# Substitutions in a minibinder against a rubrerythrin domain

A helical surface that mixes carboxylates with hydrocarbon poses a chemical problem: covering nonpolar side chains also risks stripping water from the charged groups beside them. Here that surface belongs to a rubrerythrin diiron-binding domain-containing protein from unclassified Bdellovibrionales, and its partner is a 70-residue minibinder. All structures and binding outcomes below are computed, and none is measured.

Target sequence: MNMTEFTNVSNSASRVSSQNLNKNVDFYDIMDFAILKEEEAHDVLLGLCNKMENPDAKKALSRLASEELEHIKVLQKLIAGGPGNFKASKVKFEKYQEQEFSDVLKTDATVKEVLEFTIAKEKDSYLFYNDMARAYKDKETKETLVNLANLEKAHQARLEKIYFRYFQPN

Starting binder: MDVRERFIELIYFQFDTLKEMKKVSKDSEKSKERFERRKAYVEAKIDNNYPEFGITEEEYLEFLDKLAAI

Co-folded model of the target and the binder:
């Protein structure tokens, strides 16, 4: 599988954006990263949808991709509200940048391998949104981010169901 | 919804993100640089992917015009 079909531009620009930032990570750096991560997940899920033949799998993957766009809407609202008392130092930002799709999937990755990596990235998203929630004091915002984290955990479970059905049937 | 429609939807989401970042871009050199990097990223995404996702040259040019206005 050619990475151009999944994340080529997104991965390349995302790495440049992260690598060119100064060492003082702030609220807007974290929000930009969160949105780029959701965009990357959307692109990969859509690519998986395009490569799967089974109509039920295609429909499930398309719905997952659409849900990642809804997560972007939540993040856009947080950006519009500004940083407030957000404690960027409570987010382990470098941890979530360790393995991007382009670093692992630059070769002829199989649909199975792309799906496995995507499942792992949904788990990272769950952890990331919980860290973001800890960085806020406002109860309503913390609950919003915990809900996003739980939605990402549900995405992991839904992708695992597809994986089990089509690549590991036992 | 097909791959083309999903790509178009994502581009408009990226425009909305840029508009939010524009609001704070004057607050510091860091915010200005972040906005400009994000804008360049969106342009590159359109440039490198539009034929693959069934976007016409006319639509591509319209996207570039809209991006330039942000």
């Amino acid at each position: 599988m050619n990475m151009t079909e999944f994340t080529n531009v997104s991965n390349s620009a995302s790495r440049v954006s992260s690598q060119n930032l100064n060492k003082n990570v702030d609220f807007y750096d974290i929000m930009d990263f969160a949105i780029l991560k959701e965009e990357e997940a959307h692109d990969v899920l859509l690519g998986l949808c395009n490569k799967m033949e089974n109509p039920d799998a295609k429909k499930a993957l398309s719905r997952l991709a659409s849900e990642e766009l809804e997560h972007i809407k939540v993040l856009q609202k947080l950006i519009a509200g500004g940083p407030g008392n957000f404690k960027a130092s409570k987010v382990k930002f470098e941890k979530y940048q360790e393995q991007e799709f382009s670093d692992v999937l630059k070769t002829d990755a199989t649909v199975k391998e792309v799906l496995e990596f995507t499942i792992a990235k949904e788990k990272d998203s769950y952890l990331f949104y919980n860290d973001m929630a800890r960085a806020y004091k406002d109860k309503e915002t913390k609950e919003t981010l915990v809900n996003l984290a739980n939605l990402e955990k549900a995405h992991q479970a839904r992708l695992e169901k597809i994986y089990f059905r089509y690549f590991q049937p036992n | 919804m097909d791959v083309r429609e999903r790509f178009i939807e994502l581009i408009y989401f990226q425009f909305d993100t840029l508009k939010e970042m524009k609001k704070v871009s004057k607050d510091s050199e860091k915010s200005k640089e972040r906005f400009e990097r994000r804008k360049a990223y969106v342009e590159a995404k359109i440039d490198n992917n539009y034929p693959e996702f069934g976007i016409t040259e006319e639509e591509y040019l319209e996207f570039l015009d809209k991006l330039a206005a942000i």

Each trial modifies the running best, initially the starting binder. Substitutions always refer to the binder.

## 1. R34->K/N49->Q

If we introduce R34->K/N49->Q, predicted binding is much looser. In the starting binder's second helix, R34 forms salt bridges with target D26 and D29, and N49 rests on target V9. Both substitutions are conservative, yet the variant has no reliable placement, so the cause stays unresolved.

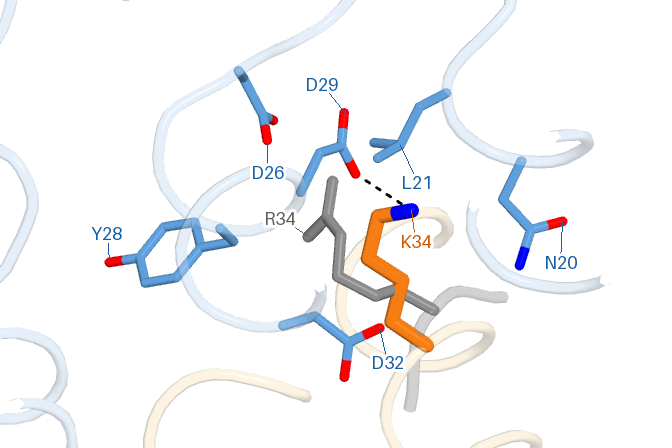
R34->K near target D26, Y28 and D29, with the old side chain gray, the new one orange and target residues blue. The close-ups each come from a single predicted structure, whose polar contacts are dashed; the text counts only contacts that most of the models share.

## 2. R6->D/A44->F

The binder carrying R6->D/A44->F is predicted to fall far short of the running best. In the first helix, R6 hydrogen-bonds to target S62 and S66. Aspartate, perhaps too short, keeps only the contact with target L46, while F44 newly meets target S12.

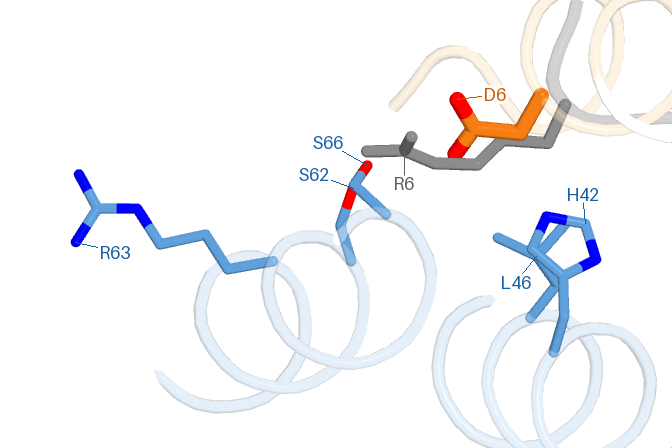
R6->D near target L46, S62 and S66.

## 3. F13->W/K45->E

Given F13->W/K45->E, expected binding is diminished. The larger ring at first-helix position 13 retains target L69 and K73 but loses I72. On the second helix, E45 replaces a salt bridge to target D43 with a probably repulsive pairing of acids.

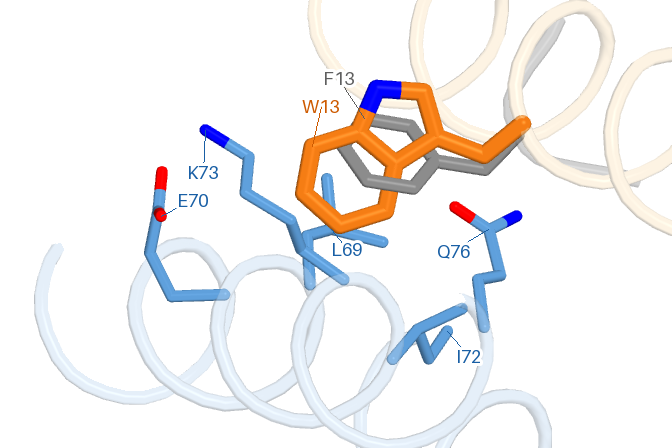
F13->W near target L69, I72 and K73.

## 4. D16->R/E20->Y/R38->D

With D16->R/E20->Y/R38->D, modelled binding loosens sharply, and no dependable complex emerges. Binder D16 only grazes target Q76, and E20 lies against target A80. R38, on the second helix, pairs with target D32 and E39, making its charge reversal a plausible cause.

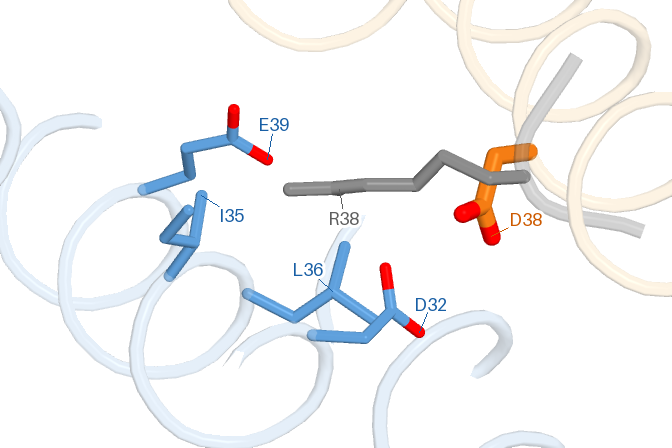
R38->D near target D32, L36 and E39.

## 5. E9->R/R38->Y

The E9->R/R38->Y variant greatly underperforms the running best in predicted binding, and its position is again uncertain. In the running best, first-helix E9 leans on target L69. Tyrosine at 38 offers bulk but cannot reproduce arginine's salt bridges.

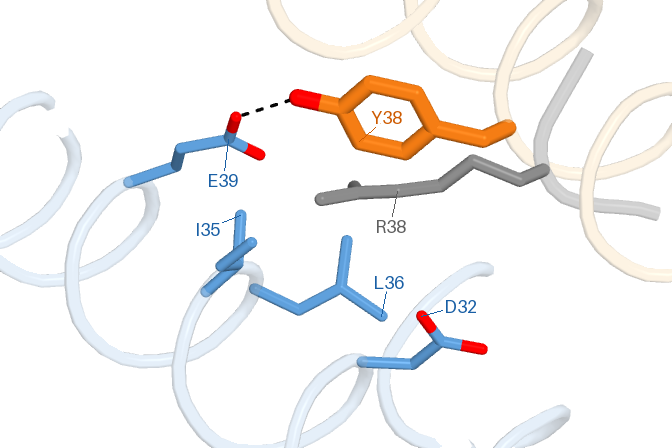
R38->Y near target D32, L36 and E39.

## 6. R6->H/L10->A

Given R6->H/L10->A, expected binding is greatly improved. H6 hydrogen-bonds to target H42 and S62 and fits against L46, A65 and S66, suggesting that a compact polar ring suits this patch. One turn along, A10 gives up most of leucine's packing on target E39, H42 and L69. Their separate effects are unknown, and both enter the running best.

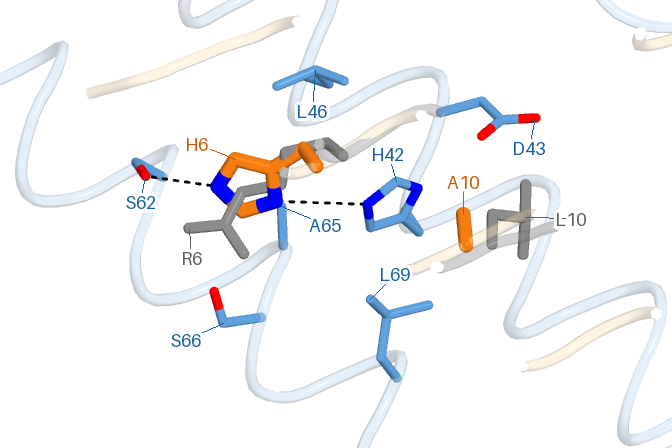
R6->H/L10->A near target H42, L46, S62 and L69.

## 7. T17->V/K30->N

Introducing T17->V/K30->N gives much looser predicted binding. Valine resembles threonine but lacks a hydroxyl, and loses both the hydrogen bond to target Q76 and the packing on I35. On the second helix, neutral N30 forfeits lysine's salt bridges to target D26 and D29. Either loss could matter.

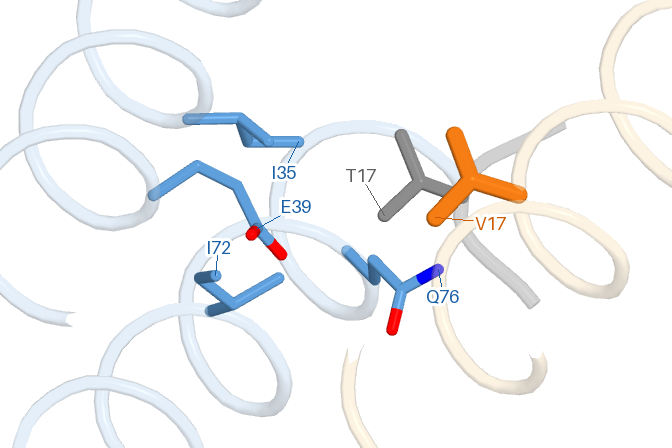
T17->V near target I35 and Q76.

## 8. H6->Q/F13->Y/K45->R

Carrying H6->Q/F13->Y/K45->R, the binder is predicted to trail the running best by a wide margin. Q6 still bonds to target S62 but loses H42 and A65. Y13 gains a hydrogen bond to target K73 while giving up I72 and the backbone bond to Q76. R45 preserves the bridge to target D43 and adds contact with E40, so the first-helix changes seem likelier causes.

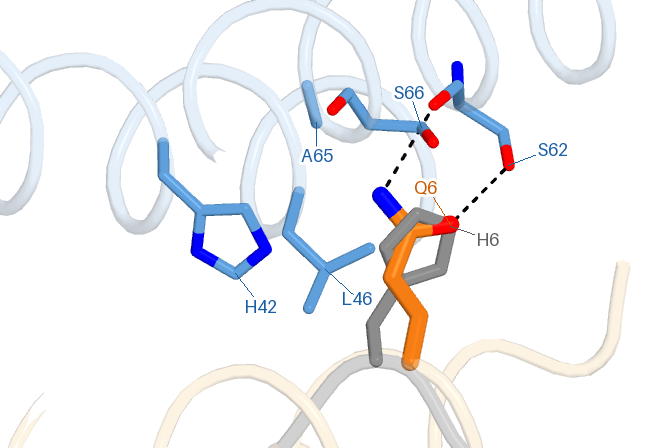
H6->Q near target H42, S62 and A65.

## 9. M1->K/A10->L

Given M1->K/A10->L, computed binding improves. At the binder's N-terminus, where methionine only brushes target S62, K1 hydrogen-bonds to S66 and, through backbone, to S62. The restored L10 packs against target E39 and H42, suggesting that the earlier gain does not depend on alanine. Both substitutions are carried forward.

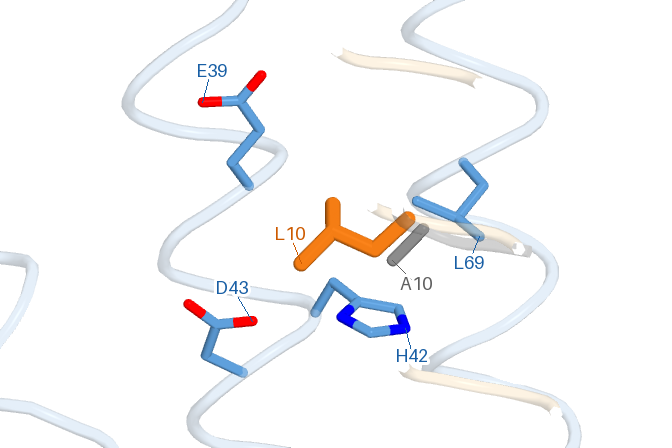
A10->L near target E39, H42 and L69.

## 10. E20->P/R37->S

If we introduce E20->P/R37->S, modelled binding is far looser. P20 leaves target A80 and scarcely reaches I79, while S37 loses arginine's marginal contact with target V16. Proline lacks a backbone amide hydrogen and may distort the first helix.

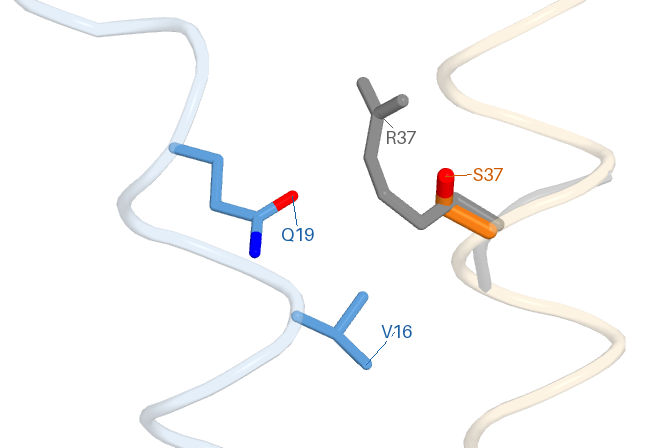
R37->S near target V16 and Q19.

## 11. I11->V/A68->D

The binder with I11->V/A68->D roughly matches the running best in predicted binding. Neither position, in the first and third helices respectively, holds a persistent target contact before or after, which probably explains the tolerance. The substitutions are not retained.

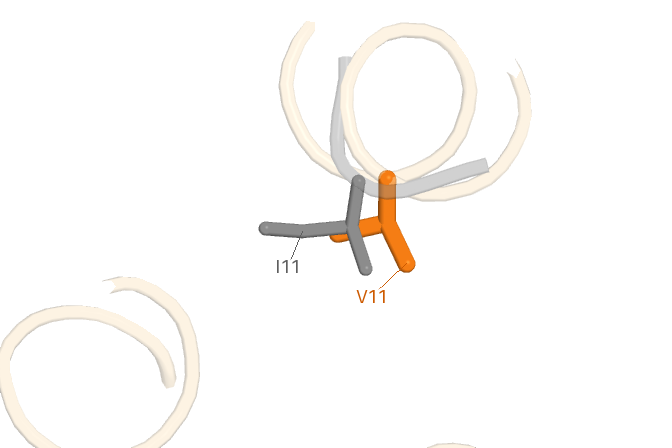
I11->V, with no target residue close enough to draw.

## 12. F13->W/R37->Y

Given F13->W/R37->Y, expected binding is greatly diminished. W13 keeps target L69, I72 and K73 and spreads onto E70 and Q76, while Y37 settles on target V16 and Q19. Backbone hydrogen bonds from binder position 13 to target Q76 and from R38 to target D32 disappear, so the added bulk may disturb the fit.

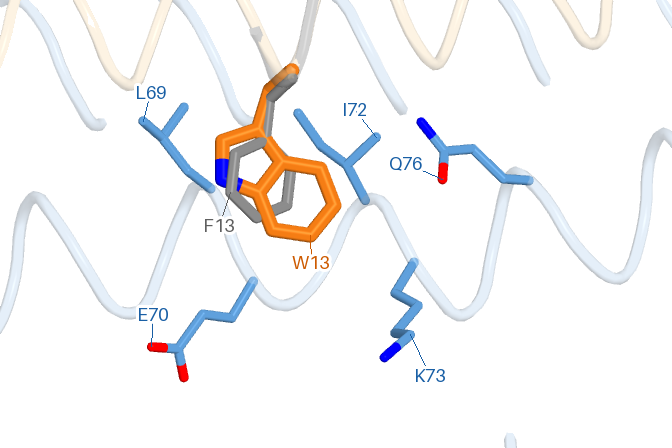
F13->W near target L69, E70, I72, K73 and Q76.

## 13. K30->V/R38->H/E52->K

With K30->V/R38->H/E52->K, predicted binding is much looser and no credible arrangement is found. K52 removes an acid lying near target E5. However, valine and mostly neutral histidine withdraw the cations facing target D26, D29, D32 and E39, probably the greater cost.

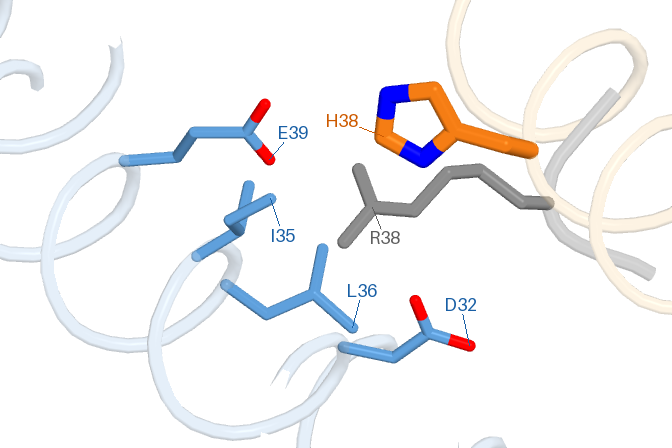
R38->H near target D32 and E39.

## 14. R34->L/N49->Y

The R34->L/N49->Y variant is predicted to bind far less well than the running best. L34 still lies on target Y28 but cannot form salt bridges with D26 and D29. Y49 improves on asparagine's faint contacts, covering target F6 and V9 and bonding to D43, apparently without compensating.

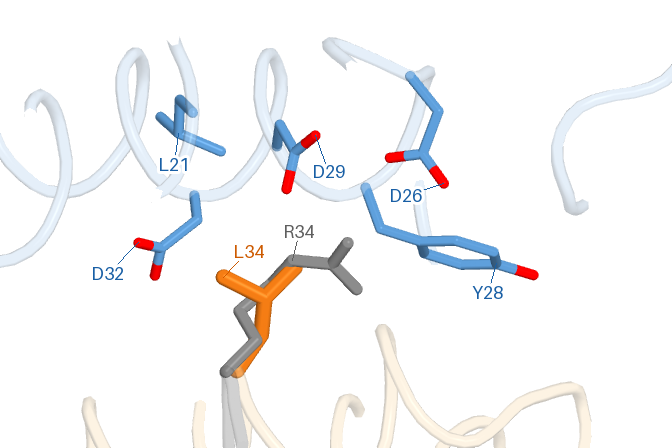
R34->L near target D26, Y28 and D29.

## 15. E9->R/V24->A

Given E9->R/V24->A, computed binding declines steeply. R9 keeps target L69 and adds a salt bridge to E70 and a hydrogen bond to S66, though binder K1 loses its own bond to S66. The smaller A24 still touches target Y28. These contacts do not readily explain the result.

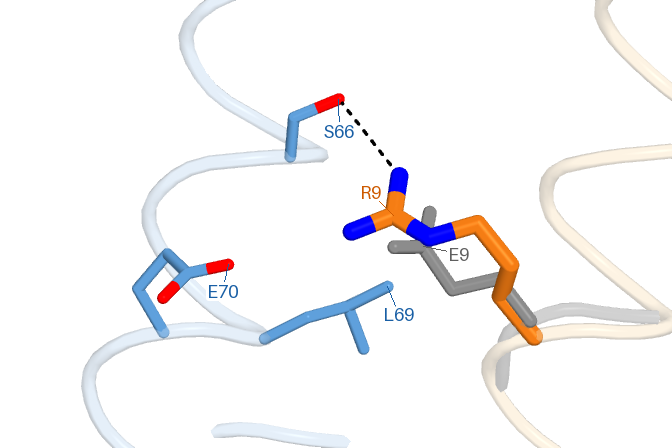
E9->R near target S66, L69 and E70.

## 16. R34->N/R38->V/E52->N

Introducing R34->N/R38->V/E52->N leaves predicted binding much looser, with no trustworthy complex. Neutralizing binder E52 should ease repulsion from target E5, but removing both arginines probably leaves the acids from target D26 to E39 with too few partners.

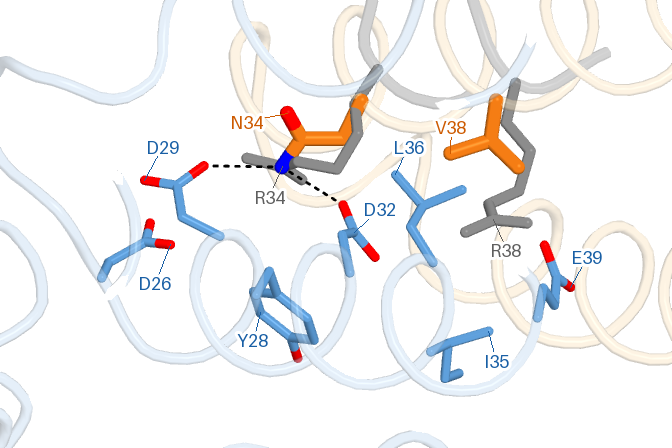
R34->N/R38->V near target D26, D29, D32 and E39.

## 17. E9->N/T17->F

A binder carrying E9->N/T17->F falls well below the running best in modelled binding. N9 nearly loses target L69. F17 packs on target D32, I35 and I79 but, like valine earlier, cannot supply the hydroxyl bond to Q76. Binder H6 also loses target S62, hinting that the helix shifts.

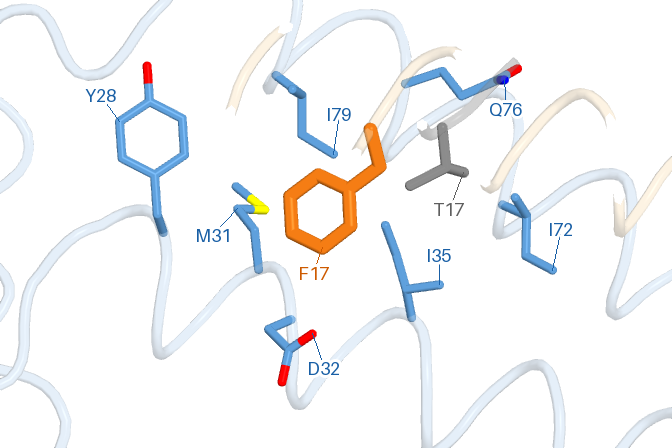
T17->F near target D32, I35, Q76 and I79.

## 18. D16->E/K45->R/N49->L

Given D16->E/K45->R/N49->L, expected binding is improved. E16 remains barely in reach of target Q76, and R45 maintains the salt bridge to target D43. L49 exchanges asparagine's glancing contacts for packing on target F6. This nonpolar pairing may explain the gain, although no substitution is isolated. All three are kept.

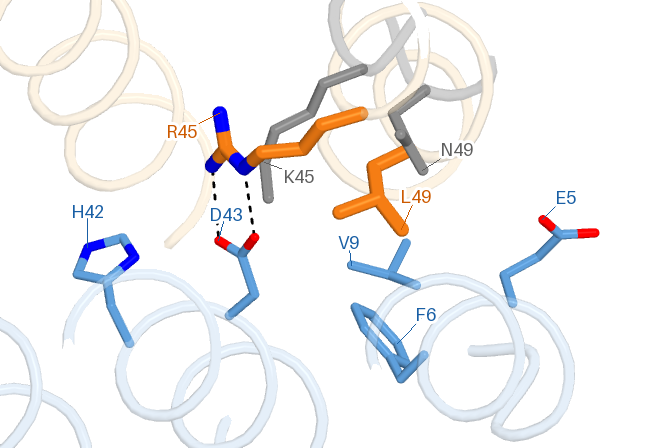
K45->R/N49->L near target F6, V9 and D43.

## The best design and the target's preferences

The best design overall combines M1->K/R6->H/D16->E/K45->R/N49->L. It has a confidently modelled interface and is predicted to bind far better than the starting binder.

Final binder: KDVREHFIELIYFQFETLKEMKKVSKDSEKSKERFERRKAYVEARIDNLYPEFGITEEEYLEFLDKLAAI

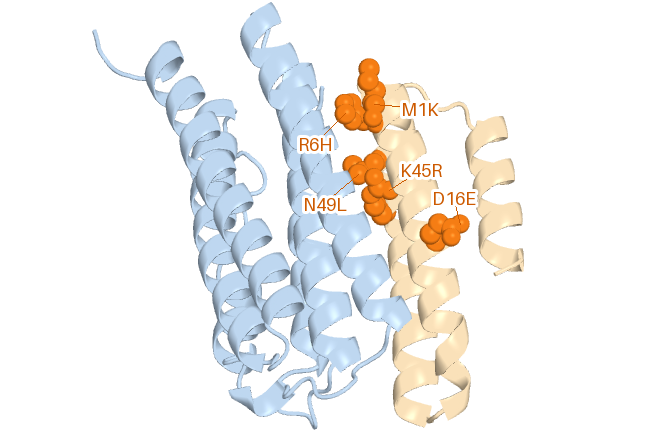
The final complex, with the target pale blue, the binder pale orange and side chains that differ from the start as orange spheres.

Along the binder's second helix, the predictions favor long cations: K30 and R34 for target D26 and D29, R38 for target D32 and E39, and a base at 45 for target D43. Every variant replacing R38 lacks a reliable placement. Near the end of this helix, binder L49 and F53 provide nonpolar cover for target F6.

Along the first helix, they favor moderate size and well-placed polar groups: histidine at 6 beside target L46 and S62, leucine at 10 against H42, phenylalanine at 13 over L69 and I72, and threonine at 17 bonding to Q76.

The predictions argue against neutralizing or reversing the basic positions, enlarging F13, removing the hydroxyl at 17 or placing proline in the first helix, and extra contacts alone do not ensure a gain. Because every trial combines substitutions, each single-position preference remains an inference.